Fitting a nanobody to a bacterial copper-binding protein

A histidine sits among the nonpolar side chains and glycines of one surface patch on a copper-binding protein from Gammaproteobacteria. Its ring can donate or accept a hydrogen bond, and the starting nanobody meets it with a glutamate.

The target sequence is MKSPIAAVVALACAASGGALAHGAHGFAFGQPAPAAKARRTVEIDMDEMRFAPDTLAVEDGQTVRFVVRNRGRLLHEFNLGDAALHAAHRQEMLDMLQAGTITGTAIASHGAHDDPNSVLVAPGRTGELVWRFTGPGELEIACNLPGHAEAGMVGRLRID

The starting binder is EVQLVESGGGLVQPGGSLRLSCAASGFTFIIYIMSWVRQAPGKGLEWIGRIFFEGYTEYNPSLESLVTISRDNSKNTLYLQMNSLRAEDTATYYCARDKSGRDPYSFGGMDYWGQGTTVTVSS

Predicted structure:
Amino acid sequence: MKSPIAAVVALACAASGGALAHGAHGFAFGQPAPAAKARRTVEIDMDEMRFAPDTLAVEDGQTVRFVVRNRGRLLHEFNLGDAALHAAHRQEMLDMLQAGTITGTAIASHGAHDDPNSVLVAPGRTGELVWRFTGPGELEIACNLPGHAEAGMVGRLRID
Amino acid sequence: EVQLVESGGGLVQPGGSLRLSCAASGFTFIIYIMSWVRQAPGKGLEWIGRIFFEGYTEYNPSLESLVTISRDNSKNTLYLQMNSLRAEDTATYYCARDKSGRDPYSFGGMDYWGQGTTVTVSS
């Protein structure tokens, strides 16, 4: 998907051209959006094992620009998804660590791949995620780096 | 089955140093925060500090100058180095698996504890 030729396909990996663009990368809760479309900005602070705020509400159809500041000393991730998706992702990372497929030094590189629903933010830095929400429901905000959600680095986001 | 076994306690003179170990088994050690906690005779629990999988540490400010926590993830072992020991450091020392990443003083977030190792500081 990181095809250099596919601005249309560059919706991230797995999108293809034409009518069959990689809709398999679609999310039940919306899609990435350009910052110019956001009428709402939400600031999120991350520190050691917490988000502040850790509870949010957005409206169905709303485009939100998240400005995510890492005030801690560890690498952190701001990831939007449902809890089952997040649990599966965390299990996959654990399996890779246990199998030796990734190492501690490679974790940041692995977690920095082009998932459009997440952003990695190094200590002292600020990241951005812009999302158009669709469909009422409840999402999890999580840091899915090994051990972080297990230590409580999760939050809730409700789509009204 | 989760197990935590502390060792290295004993008698030490004031001003001395001691290193405690905690051997962990039955769980994926590397993704858990690990804490050291102590209990002096007749006193409540006192949180000493904790260490994250990345090696980042946090300490009780009153003890920070006296202790260093480390971990060896390849050996599933947690360590507590104590220096310049005083009589008031006489206590039973516990390692605990800490699943509460937010409140280091919440002992309810520590779901498994070792049996403890006793340190006696006496001349």

Every structure and binding outcome here is computed, with no affinity measurement behind it. Residues are numbered sequentially along each chain, not by an antibody scheme. Each design adds substitutions to the best binder so far, called the working design, and is compared with it.

The first design combines T57→R in CDR2 with R102→G in CDR3. T57 has no lasting target contact, while R102 rests against target R50 and forms a salt bridge with target D54. Once both are in the sequence, predicted affinity is lower. The variant cannot be placed reliably, perhaps because glycine gives up the charge pair.

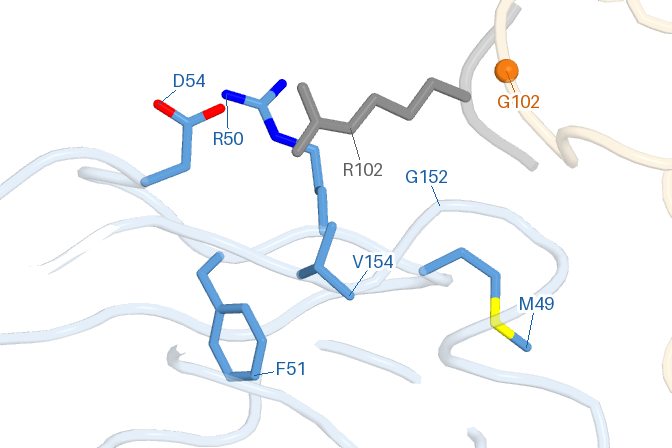
R102→G is laid onto the earlier pose near target R50 and D54, with the old side chain gray, the new residue orange and target residues blue. Each close-up shows one of several predicted models, with close polar atoms joined by dashes; the discussion ignores those that don't recur across predictions.

The binder is next altered by G55→E, R102→G and S106→D. Of the old residues, only R102 steadily touches the target. The modelled grip is loosened, and no clear pose emerges. The missing arginine is again a suspect, though the added negative charges may contribute.

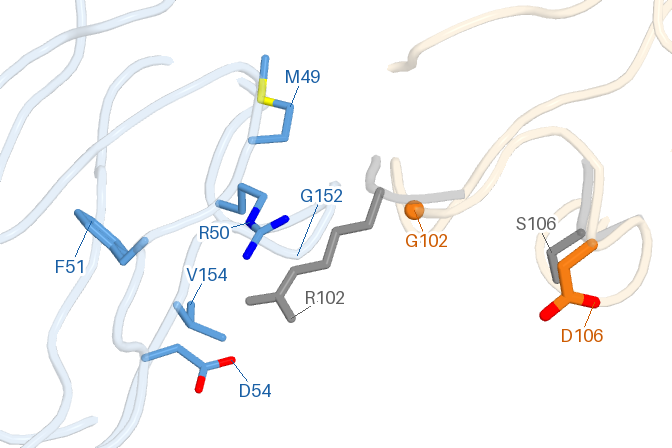
R102→G and S106→D are laid onto the earlier pose, with target R50, D54 and V154.

Another design carries T28→L and I31→L in CDR1, plus F107→L. T28 lies against target L94, I31 grazes target L94, P146, G147 and E150, and F107 has no steady partner. This variant is predicted to behave as a greatly improved binder and becomes the working design. L31 settles against target L94 and P146, while L28 only brushes L94 and L107 makes no lasting contact. The pose shifts, bringing binder I33 onto target G147 and binder F52 onto G147 and A151, as binder Y56 leaves target R73. Leucine branches farther from the backbone than isoleucine and may fit better at 31, but its share of the gain is not isolated.

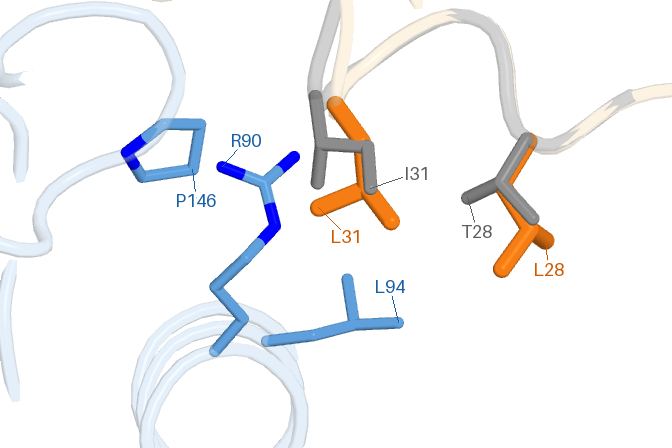
I31→L and T28→L appear near target R90, L94 and P146, with the old binder laid onto the new pose.

Now L31→I is paired with R102→G. L31 contacts target L94 and P146. In the shifted pose, R102 hydrogen-bonds to the backbones of target E150 and G152 and leans on G152. Following these substitutions, the target is expected to be bound far worse. I31 keeps both partners, whereas G102 has none, which suggests that losing arginine is costly, although isoleucine may also fit less well.

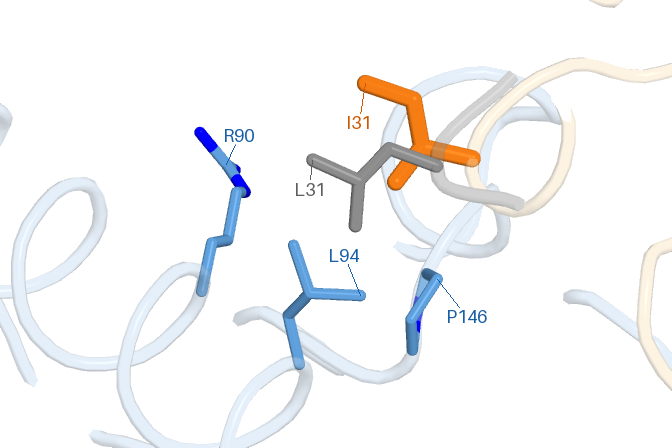
L31→I is shown beside target R90, L94 and P146.

Consider L31→M, F52→Y and F53→I. Alongside L31 on its nonpolar patch, F52 covers target M49, G147 and A151, and F53 meets target L97, G104, L145 and P146. The computed outcome is a large loss of binding. No dependable pose results, but a hydroxyl at 52 or a missing ring at 53 could spoil close hydrophobic packing.

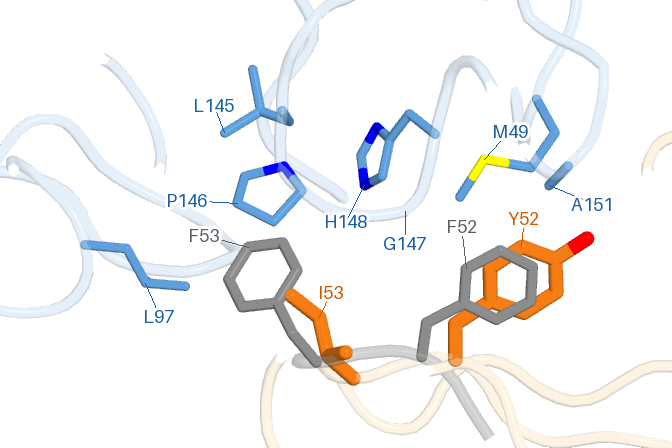
F53→I and F52→Y are shown with target M49, L97, P146 and A151.

The next design has R50→W, F52→S and R102→V. The binder's R50 skims target A151, which F52 also contacts, and R102 holds the target backbone. With these in the sequence, predicted affinity is much lower. The binding position is uncertain. Serine probably leaves a gap where the ring lies, and valine's side chain cannot hydrogen-bond.

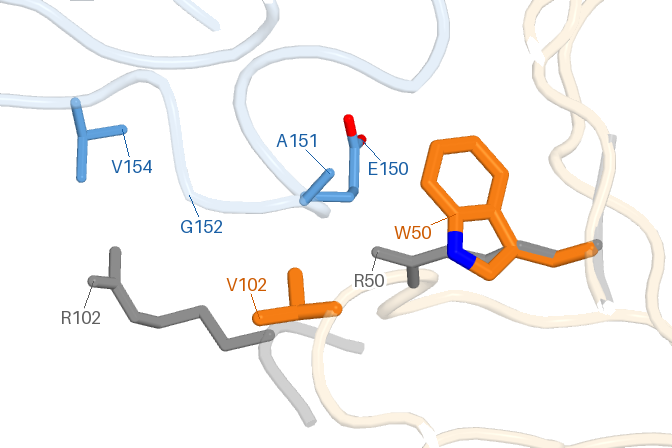
Binder R102→V and R50→W are laid onto the earlier pose near target E150, A151 and G152.

The binder is then altered by L28→R, E54→A and R102→G. L28 brushes target L94, and R102 meets target E150 and G152. E54 contacts target L74 and G104 and hydrogen-bonds to the site's histidine, H148. The predicted grip is greatly loosened. No convincing complex forms in the model, plausibly because side-chain hydrogen bonding is stripped from both CDR2 and CDR3.

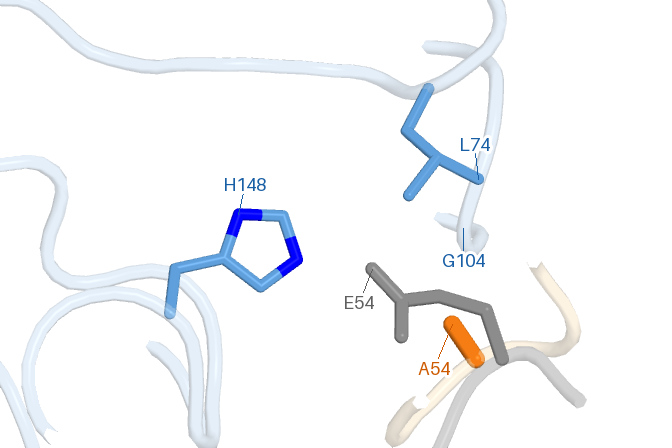
E54→A is shown with target L74, G104 and H148.

F53→Y and E54→L change neighbors that touch target P146 and H148, respectively. This variant is modelled as a severely compromised binder, with no settled placement. Leucine cannot replace glutamate's hydrogen bond, and tyrosine may push a hydroxyl into nonpolar surroundings.

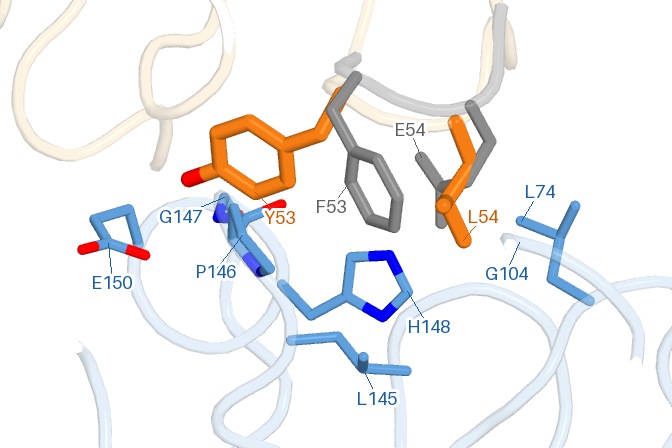
F53→Y and E54→L are laid onto the earlier pose near target L74, P146 and H148.

Take R50→K with G101→N. Binder R50 lightly touches target A151, and G101 shares a backbone hydrogen bond with target E150. Following this pair, the target is expected to be bound far worse than by the working design. The pose is unresolved. Asparagine could make the same backbone bond, so the loop may need glycine's flexibility, or lysine may be at fault.

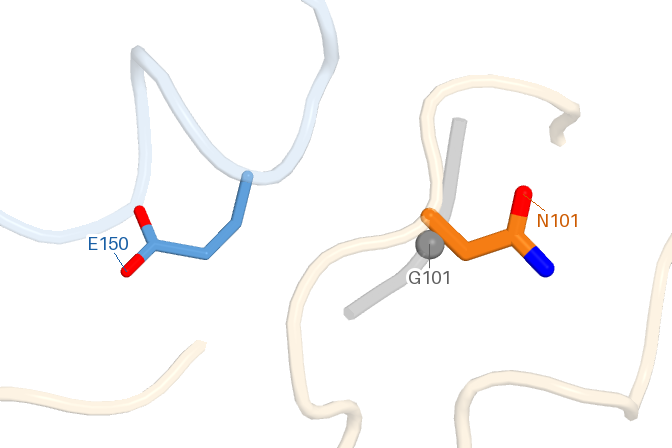
G101→N is laid onto the earlier pose beside target E150.

F52→W comes with L107→I. F52 lies across target M49, G147 and A151, while L107 has no regular contact. The predicted outcome is a large loss of binding, without a trustworthy pose. Tryptophan may be too bulky for the space phenylalanine fills.

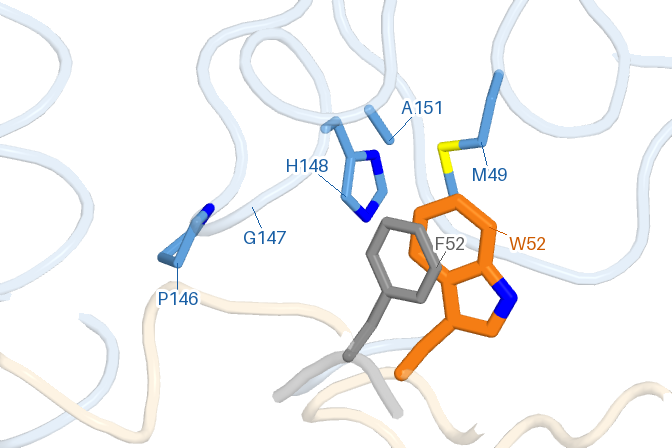
F52→W is shown with target M49, G147 and A151.

Another design introduces I33→N, F53→L and E54→I, where the old residues touch target G147, P146 and H148, respectively. Once these are in place, computed affinity is far lower. The new contacts cannot be read reliably, but losing a nonpolar side chain, a ring and a hydrogen bond together probably undermines the fit along this stretch.

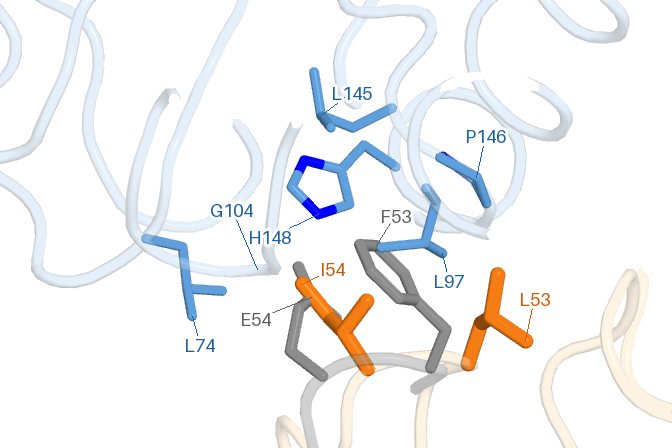
F53→L and E54→I are shown with target L74, L97, P146 and H148.

The binder is now altered by L31→M and K99→R. L31 rests on target L94 and P146, and K99 just reaches target E150. The predicted grip is tightened, and this becomes the working design. M31 keeps leucine's partners and R99 lies more fully against E150, although binder G101 loses its backbone bond to that residue. Arginine's broad, positive end may suit the glutamate, and flexible methionine may adapt well to the nonpolar patch. Either could account for the gain.

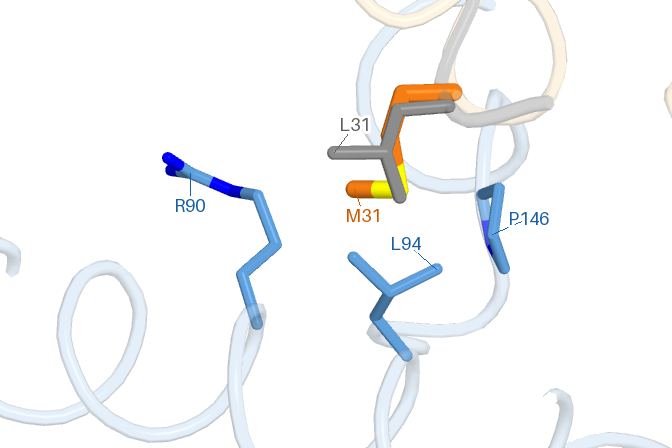
L31→M is shown beside target R90, L94 and P146.

Next come F53→Y, E54→D and R99→M, at residues whose target partners include P146, H148 and E150, respectively. The variant behaves in the model as a much weaker binder, and its orientation is unclear. Aspartate keeps the charge but may fall short of the histidine, while the added hydroxyl and lost positive charge could also matter.

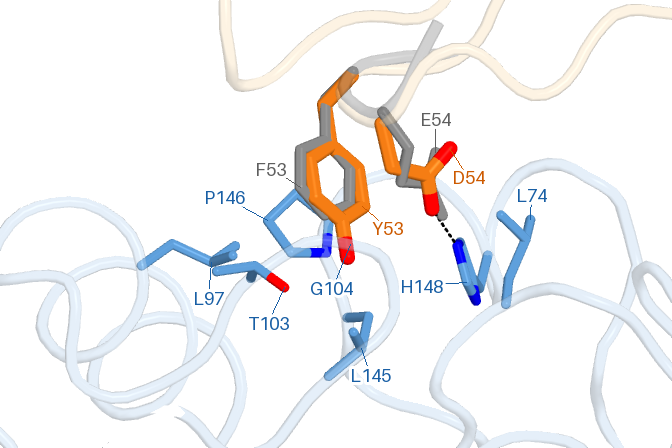
F53→Y and E54→D are shown with target L74, L97, P146 and H148.

E54→P and R102→K replace the side chains that hydrogen-bond to target H148 and G152. Following these substitutions, the target is predicted to be bound far worse. P54 touches only target G104, and K102 contacts G152 without the hydrogen bond. Binder F52 also loses target G147, and binder F53 loses L145 and P146, suggesting that proline distorts CDR2.

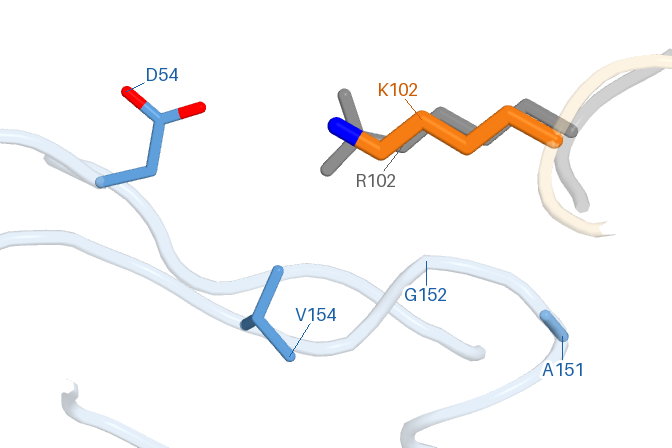
R102→K is shown with target D54, A151, G152 and V154.

I33→H is paired with R102→V. I33 sits against target G147, and R102 bonds to the backbone of target G152. The computed outcome is a large loss of binding. No pose stands out, but histidine may crowd the close approach to glycine, and valine lacks arginine's reach.

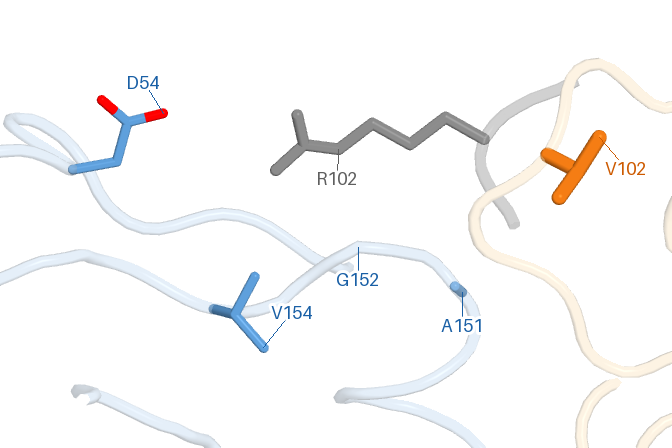
R102→V is laid onto the earlier pose near target D54, G152 and V154.

Consider M31→N, I33→T and Y56→L. M31 touches target L94 and P146, I33 meets target G147, and Y56 spans target E48, M49 and L74. With these in the sequence, expected affinity is much lower, and the placement is doubtful. Polar residues probably serve CDR1's nonpolar contacts poorly, and leucine offers less surface than tyrosine.

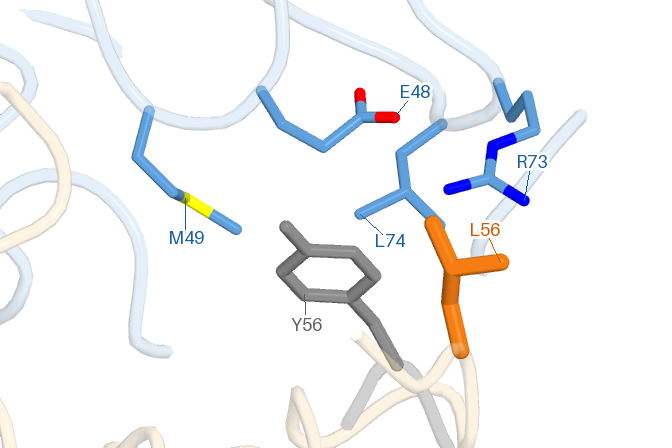
Y56→L is shown with target E48, M49, R73 and L74.

The best design overall carries T28→L, I31→M, K99→R and F107→L. It is predicted to bind far better than the starting nanobody, with moderate confidence in its modelled interface.

Its sequence is EVQLVESGGGLVQPGGSLRLSCAASGFLFIMYIMSWVRQAPGKGLEWIGRIFFEGYTEYNPSLESLVTISRDNSKNTLYLQMNSLRAEDTATYYCARDRSGRDPYSLGGMDYWGQGTTVTVSS

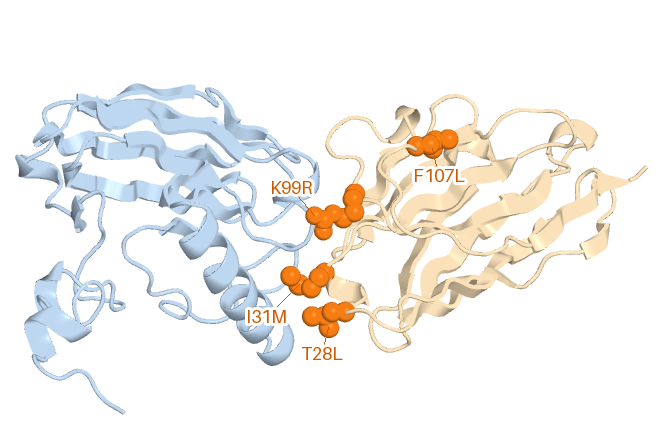
The whole final complex shows the target in pale blue and the binder in pale orange, with side chains that differ from the start as orange spheres.

Against this target, the predictions favor a hydrophobic center supported by well-placed polar contacts, though substitutions always come in groups here, so each position's preference is an inference. On the binder, they favor phenylalanines at 52 and 53 over the target's L145 to A151 stretch, isoleucine at 33 against target G147, and tyrosine at 56 beside target M49 and L74. Methionine or leucine at 31 suits target L94 and P146, with binder L28 alongside. The preferred polar residues are glutamate at 54 for target H148, arginine at 99 for target E150, and arginine at 102 for the backbone of target G152. The predictions argue against resizing the CDR2 rings or adding hydroxyls to them, making CDR1's contacts polar, and replacing binder E54 or R102, even with residues of the same charge.